The target is a thioesterase from Leptospira.

Target sequence: MKTEELTEIRKGHSTQIAIRWDELDPNSHVNNKNFQGYLDEARMRAMRDWGFSMEKLKTQSFGPVILSIQLDFKREINYPETILIESDLFLKTATRAVFQQKIICQSNQMVSCNASTDWVILNLNSKRPAKFLEAIGLEKPV

Starting nanobody, numbered sequentially: QVQLQESGGGLVQAGGSLRLSCAASGNISIINNMGWYRQAPGKEREFVAAIYLDGITSYADSVKGRFTISRDNAKNTVYLQMNSLKPEDTAVYYCASNLGEYWGQGTQVTVSS

Predicted starting complex, target first:
Amino acid sequence: MKTEELTEIRKGHSTQIAIRWDELDPNSHVNNKNFQGYLDEARMRAMRDWGFSMEKLKTQSFGPVILSIQLDFKREINYPETILIESDLFLKTATRAVFQQKIICQSNQMVSCNASTDWVILNLNSKRPAKFLEAIGLEKPV
Amino acid sequence: QVQLQESGGGLVQAGGSLRLSCAASGNISIINNMGWYRQAPGKEREFVAAIYLDGITSYADSVKGRFTISRDNAKNTVYLQMNSLKPEDTAVYYCASNLGEYWGQGTQVTVSS
């Protein structure tokens, strides 16, 4: 889905993570299973830095729930390396948002992975998805 | 579409300094990062420096400490300050946005001994 067609909430957050030796597979490349961990950390840091921290959501009886993840692996990551994870957040529907993220090798600026993560903020009392912008405090509740 | 226009290239003696500029126009709202790459004759294009929307910068090891990337958001312009230039820095320097989705036409930098 083209990001230009979605309503932007926030964009341009970057997270730096130094690759650890124990994250390599037998072929001396970062094991693909670790990519989701890097992406998850970046989403959490982005939300906190934008003022929508998980602690704040919990005090309002809201909880994030991931609906789907799509990863497109472009290039291996070697050690040593520091990666940059660029994160953009868009509104997809009144209740759904999508993170669009890239994992980038800092040394050469090559993209290693593109990722799209669809998610909602669940109202923990009603067990239903909240209106996204209201849950994160960018719009007043109706 | 994004259009990128480089300027500031030229001939300079070793040890000298030069400042490159890259002005962005068109659909500026889609730009997440901007950077500089260079290509010397007979060599592959290589990364030089990048600046991200949140102000984080990255540099190739060969230029770290000598080159500085910066941005003027009001002018949609990125700068590459190149100090302590060496003959090995001689190349065509290209501005790029979004990790090479859009490219400028390039500006020649020549460093003489």
């Amino acid at each position: 889905m083209k990001t230009e067609e979605l309503t932007e909430i926030r964009k341009g957050h970057s997270t730096q993570i130094a690759i650890r030796w124990d994250e390599l597979d037998p072929n001396s490349h970062v094991n693909n299973k670790n990519f989701q961990g890097y992406l998850d950390e970046a989403r959490m840091r982005a939300m906190r830095d934008w003022g929508f921290s998980m602690e704040k959501l919990k005090t309002q009886s809201f909880g994030p729930v991931i609906l789907s993840i799509q990863l497109d692996f472009k290039r291996e990551i070697n050690y040593p390396e520091t990666i940059l994870i660029e994160s953009d957040l868009f509104l997809k529907t009144a209740t759904r948002a999508v993170f669009q993220q890239k994992i980038i090798c800092q040394s050469n600026q090559m993209v290693s992975c593109n990722a799209s993560t669809d998610w909602v903020i669940l109202n923990l009392n009603s067990k239903r998805p909240a209106k996204f912008l209201e849950a994160i405090g960018l719009e007043k509740p109706v | 579409q994004v259009q990128l226009q480089e300027s500031g290239g030229g001939l300079v003696q070793a040890g000298g300094s030069l400042r490159l500029s890259c002005a962005a126009s068109g659909n500026i709202s889609i730009i997440n990062n901007m950077g500089w790459y260079r290509q010397a004759p007979g060599k592959e294009r290589e990364f030089v420096a990048a600046i991200y929307l949140d102000g984080i910068t990255s540099y190739a090891d060969s230029v770290k400490g000598r080159f500085t990337i910066s941005r003027d958001n009001a002018k949609n312009t990125v700068y590459l300050q190149m100090n302590s230039l060496k003959p090995e820095d001689t190349a065509v320097y290209y501005c790029a946005s979004n990790l090479g989705e859009y490219w400028g036409q390039g500006t020649q930098v020549t460093v003489s001994s």

Every structure and binding effect described here is a computed prediction, and none has been measured.

Step 1 makes D54N+S58N+L99G in the binder. In CDR2, D54 hydrogen-bonds to target S14 and S58 rests against Q106, while L99 in CDR3 contacts target I104. Is this variant a stronger binder than the starting baseline?

Result: No, it is predicted to be weaker, and the baseline stays. No reliable binding mode emerges. Glycine removes the side chain that meets I104, a plausible cost, but any of the mutations could contribute.

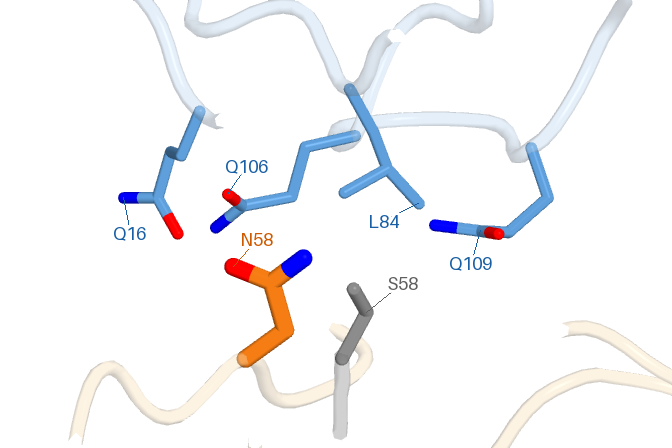
S58N near target Q106 and Q109, with the old side chain gray, the new one orange and target residues blue. In every panel, a dashed line is a polar contact in that particular model; only those that persist from model to model count as bonds in the text.

Step 2 makes I30M+N32K in CDR1. I30 grazes target K11, while N32 hydrogen-bonds to target K11 and D88 and lies against E86. Which direction does binding move?

Result: Upward in the prediction, and both mutations enter the baseline. M30 remains peripheral, but K32 forms salt bridges with target E86 and D88. A positive charge beside two acids is the likely benefit, though it is not tested alone.

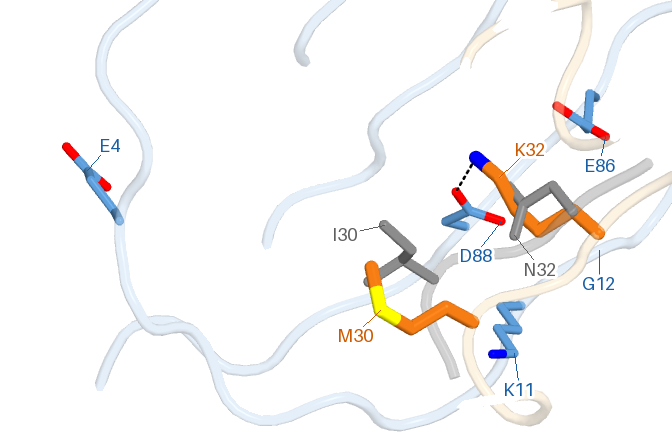
I30M+N32K near target K11, E86 and D88.

Step 3 makes Y52W+D54N in CDR2. Y52 contacts target L84, E86 and I104 and hydrogen-bonds to Q109, while D54 bonds to target S14. Is the pair favourable or unfavourable for binding?

Result: Favourable, as modelled, and both are kept. W52 trades target I104 and Q109 for G12 and S14, stays on L84 and hydrogen-bonds to E86. N54 bonds to target G12, H13 and S14. The binder's L53 and T57 gain backbone bonds, while F47 and A50 lose contacts. The broader ring and neutral amide may together seat CDR2 more snugly.

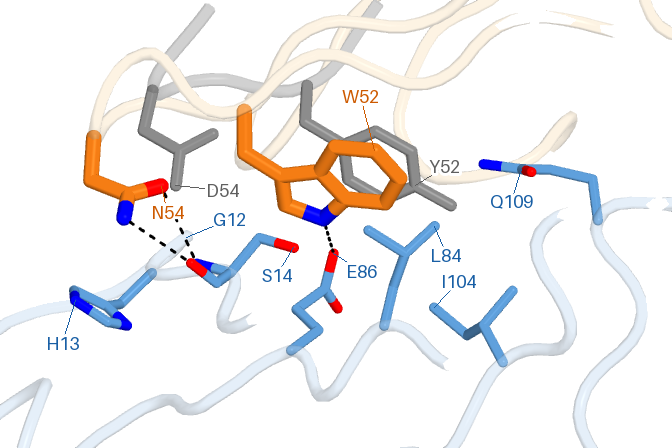
Y52W+D54N near target G12, H13, S14, L84 and E86.

Step 4 makes T57M in CDR2, where T57 bonds to target Q16 through its backbone. Does this make the nanobody bind better?

Result: No, predicted binding stays about the same, so T57 remains. Methionine preserves the bond, which presumably needs no particular side chain.

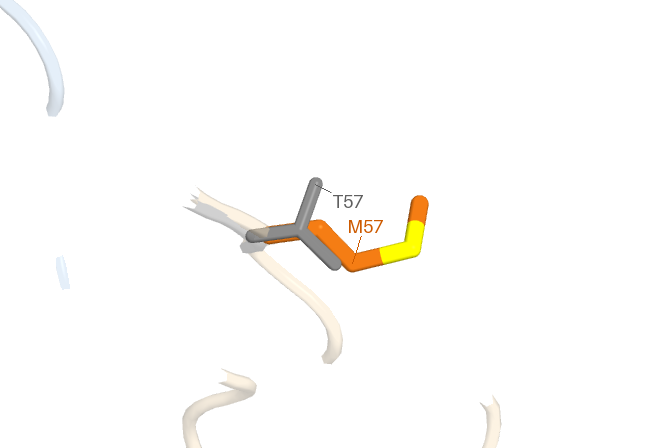
T57M, with no target residue close enough to draw.

Step 5 makes N33H in CDR1, where N33 hydrogen-bonds to target E86. Does the variant bind less or more avidly than the baseline?

Result: Less avidly, by prediction, so N33 stays. H33 only brushes E86, and a new contact between binder S58 and target Q106 does not compensate. The bulkier ring probably cannot reproduce the amide's bonding geometry.

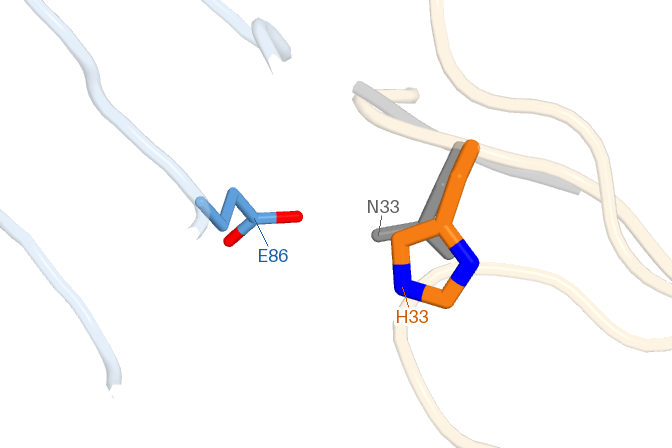
N33H beside target E86.

Step 6 makes S58I. In the baseline, S58 hydrogen-bonds to target Q109. Is the variant a stronger binder?

Result: Yes, it is computed to be stronger, and I58 is adopted. Isoleucine nestles against target L84 and Q106. Covering that leucine with a nonpolar side chain apparently outweighs the loss of the Q109 bond, binder T57's bond to Q16, and contacts with target K11 and G12.

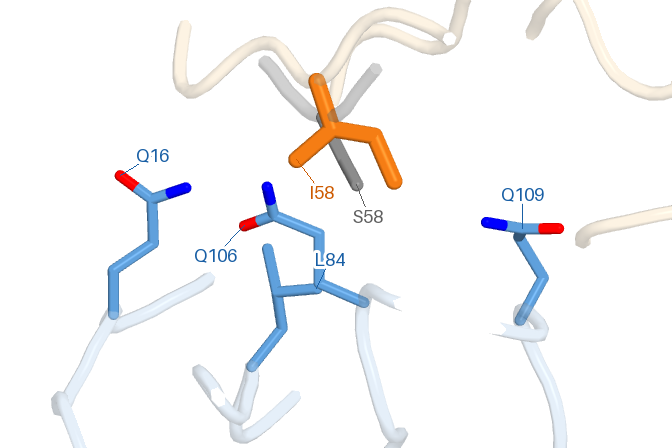
S58I among target Q16, L84, Q106 and Q109.

Step 7 makes I56T in CDR2, where I56 lies against target S14 and Q16. Which way does binding move?

Result: It stays flat in the prediction, and I56 remains. Threonine keeps both contacts and adds a hydrogen bond to the S14 backbone, perhaps just offsetting the cost of shedding water from its hydroxyl.

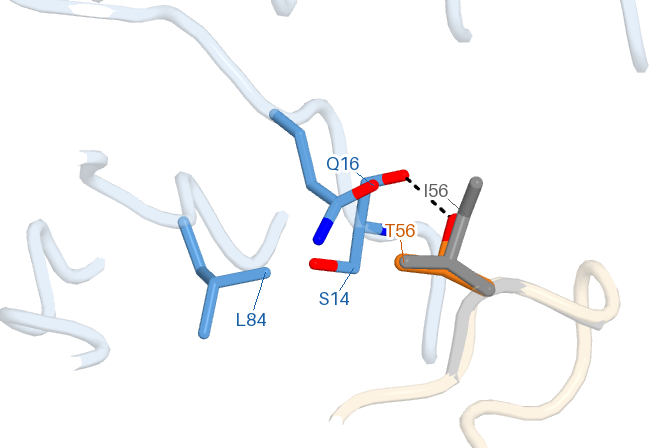
I56T near target S14 and Q16.

Step 8 makes S29T+W52L+I56T. The backbone of S29 in CDR1 bonds to target K11, W52 spans target S14, L84 and E86, and I56 meets target S14 and Q16. Is the combination favourable or unfavourable?

Result: It is predicted to be strongly unfavourable and is dropped, with no dependable placement on the target. Since I56T alone looks neutral, suspicion falls on the others, especially W52L, which removes a broad ring and its hydrogen-bond donor.

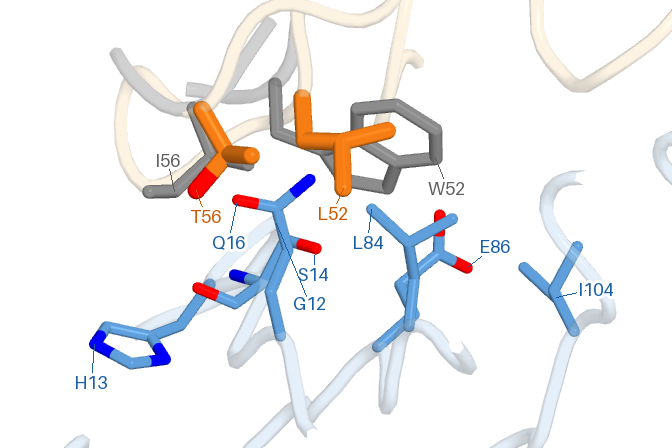
W52L+I56T laid onto the baseline's pose, near target S14, Q16, L84 and E86.

Step 9 makes I31R+L53Y. I31 in CDR1 skims target K11, while L53 in CDR2 covers target K11 and G12 and shares a backbone bond with G12. Does binding improve?

Result: No, modelled binding is far worse, and neither is kept. The complex is too uncertain to show why. Arginine might repel K11, or tyrosine might crowd the target's loop.

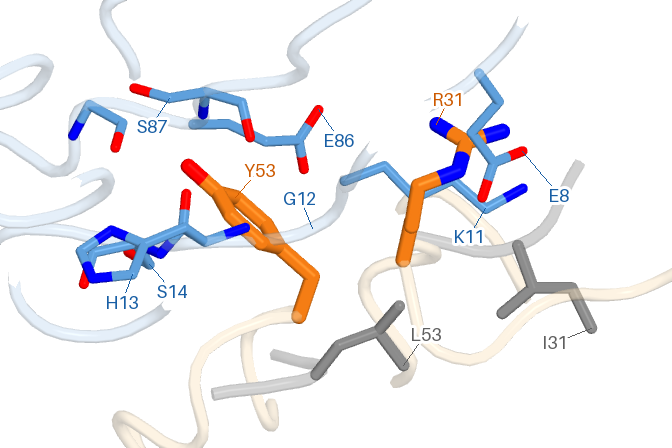
I31R+L53Y laid onto the baseline's pose, near target E8, K11 and G12.

Step 10 makes I31V+I58E. I31 has only its faint contact with target K11, and I58 sits on target L84 and Q106. Does the variant bind less or more avidly?

Result: Far less avidly, the prediction says, so the baseline holds. No trustworthy arrangement is found. Placing a charge against L84 seems a likelier problem than trimming a peripheral side chain.

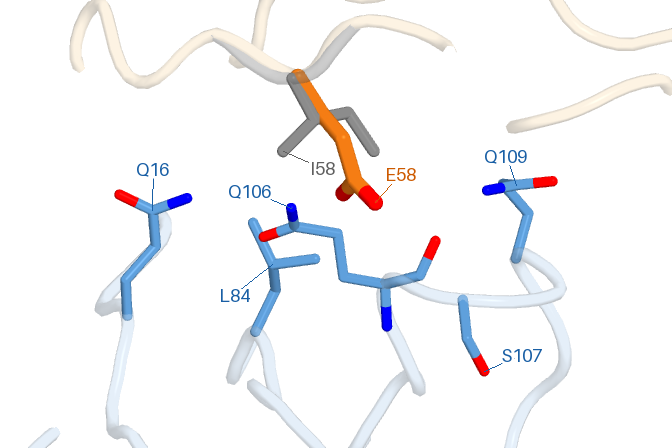
I58E laid onto the baseline's pose, near target L84 and Q106.

Step 11 makes W52K+E101D. W52 covers target S14 and L84 and bonds to E86, whereas E101 in CDR3 hardly reaches target K102. Is this a stronger binder?

Result: No, it is predicted to be much weaker and is discarded, its position on the target unresolved. Lysine could in principle pair with E86, but its thin, flexible chain probably cannot replace tryptophan's flat surface. E101D may also contribute.

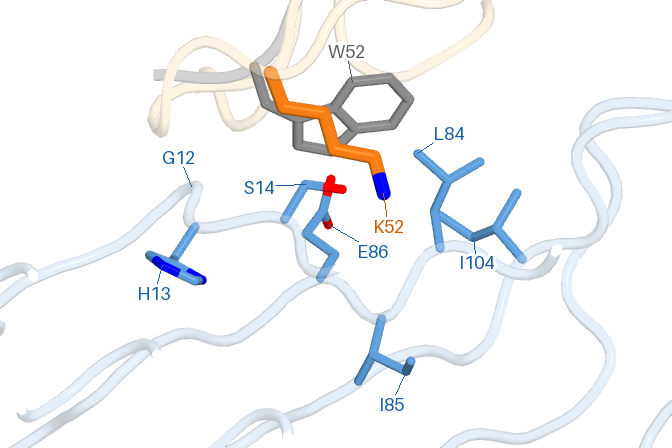
W52K laid onto the baseline's pose, near target S14, L84 and E86.

Step 12 makes I31W+N54Y. I31 lightly touches target K11, and N54 hydrogen-bonds to target H13 and the S14 backbone. Which direction does binding move?

Result: Sharply downward in the prediction, so both are rejected. Without a reliable complex the cause is unclear, but tyrosine may be too large to make asparagine's close-range bonds, and tryptophan adds further bulk.

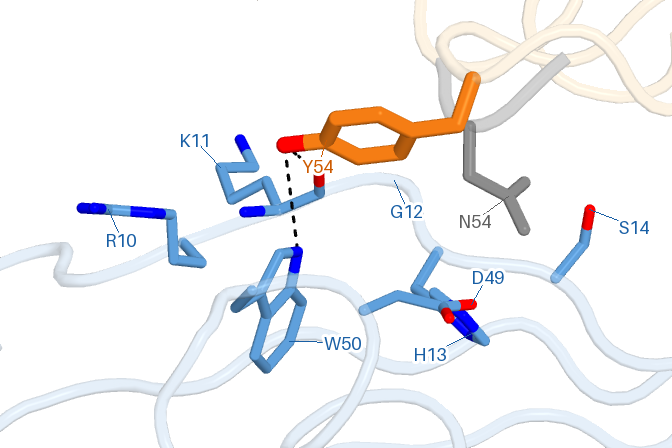
N54Y near target G12, H13 and S14.

Step 13 makes K32R+I56V+T57H. K32 contacts target E86 and forms a salt bridge with D88, I56 meets target S14 and Q16, and T57 now only grazes Q16. Is the combination favourable or unfavourable?

Result: Favourable, as computed, and all three join the baseline. R32 keeps the salt bridge and the E86 contact and also reaches target G12, while V56 and H57 match their predecessors' contacts. Arginine's broader charged tip may help, but no mutation can take sole credit.

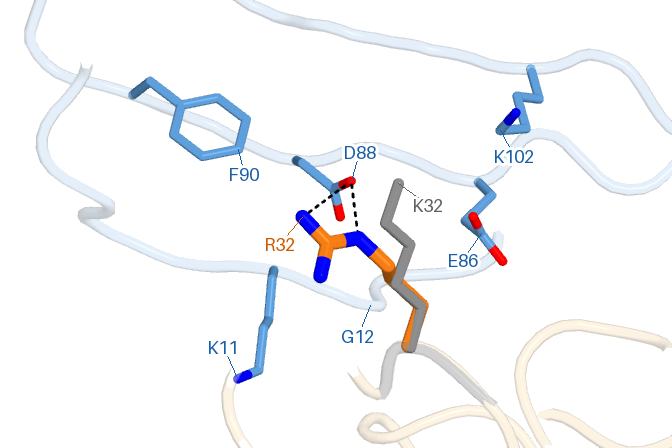
K32R near target G12, E86 and D88.

Step 14 makes L53S+V56N. L53 lies over target K11 and G12, and V56 against target S14 and Q16. Does the nanobody bind better?

Result: No, it is expected to bind far worse, and the baseline stands. S53 hydrogen-bonds to the backbone of target K11 and G12, N56 bonds to target S14, and binder N54 and H57 also gain bonds. However, packing against K11 and Q16 is lost. The new bonds may merely replace bonds to water while nonpolar coverage shrinks.

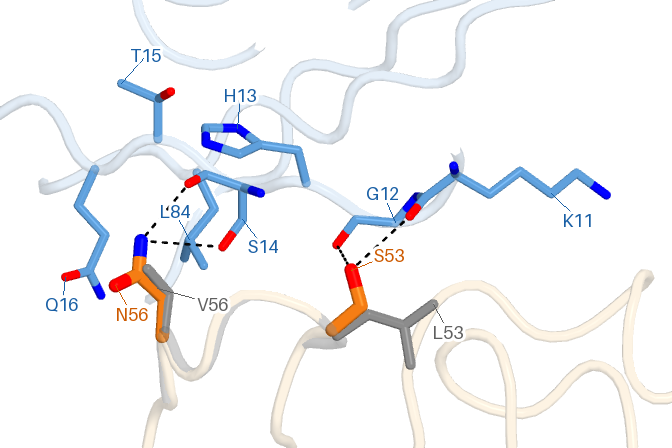
L53S+V56N near target K11, G12, S14 and Q16.

Step 15 makes I31F+I58P+L99I. I31 brushes target K11, I58 contacts target L84 and Q106, and L99 meets target I104. Does the variant bind less or more avidly?

Result: Much less avidly, by prediction, and nothing is carried forward. No credible binding mode appears. Proline could distort the backbone at 58, though the other mutations cannot be cleared.

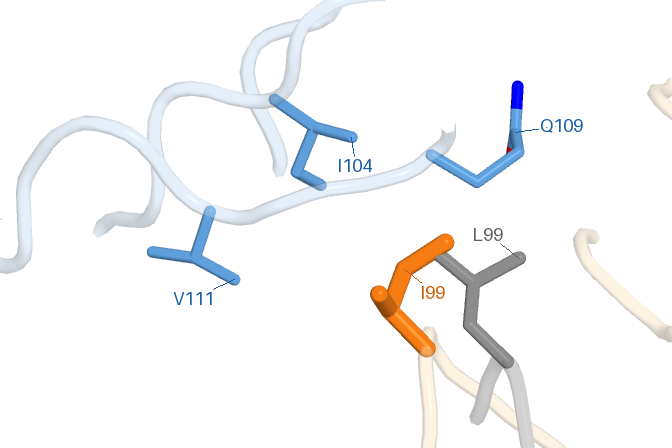
L99I near target I104, Q109 and V111.

Step 16 makes W52L+L53T. Together, W52 and L53 cover target K11, G12, S14, L84 and E86, hydrogen-bonding to G12 and E86. Is the variant a stronger binder?

Result: No, it is modelled as far weaker, and the baseline is retained. The partners settle into no convincing arrangement, plausibly because two neighbouring side chains shrink at the centre of the interface.

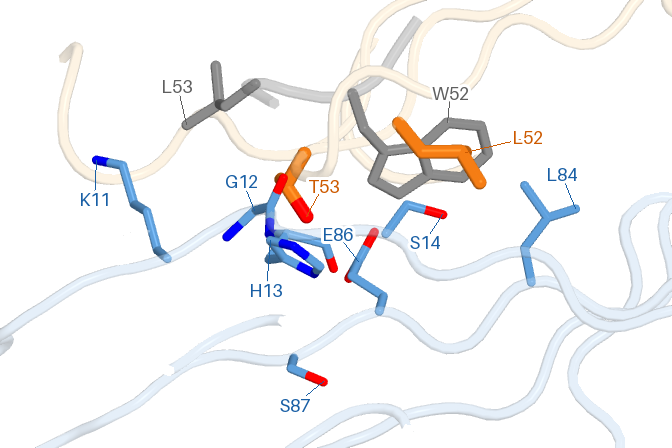
W52L+L53T laid onto the baseline's pose, near target K11, G12, L84 and E86.

The best design comes from step 13 and carries I30M+N32R+Y52W+D54N+I56V+T57H+S58I. It is predicted to bind far better than the start, with a confidently modelled interface.

Final sequence: QVQLQESGGGLVQAGGSLRLSCAASGNISMIRNMGWYRQAPGKEREFVAAIWLNGVHIYADSVKGRFTISRDNAKNTVYLQMNSLKPEDTAVYYCASNLGEYWGQGTQVTVSS

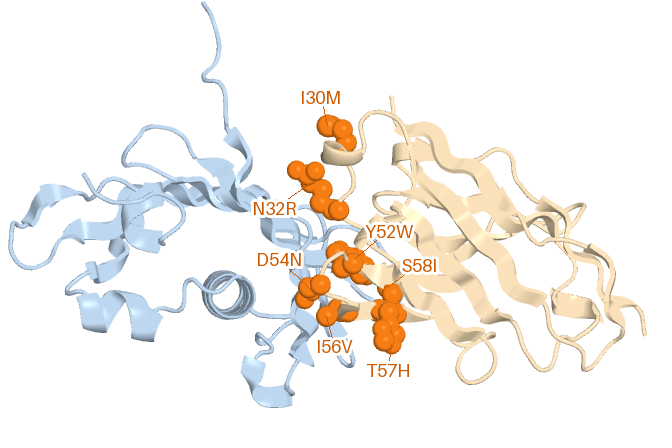
The final complex, with the target pale blue, the binder pale orange and side chains that differ from the start as orange spheres.

Against this target, the predictions favor an interface carried by CDR1 and CDR2. In CDR1, that means a positive side chain at 32 facing target E86 and D88, and asparagine at 33 bonding to E86. In CDR2, it means tryptophan at 52 over target L84 and E86, leucine at 53 on K11 and G12, a compact amide at 54 beside H13 and S14, and isoleucine at 58 against L84 and Q106. Binder L99 maintains the contact with target I104, while positions 56 and 57 tolerate some variation.

The predictions disfavor histidine at 33. On the less direct evidence of combined mutations, they also argue against leucine or lysine at 52, tyrosine at 53 or 54, glutamate or proline at 58, and trading nonpolar packing at 53 and 56 for extra hydrogen bonds.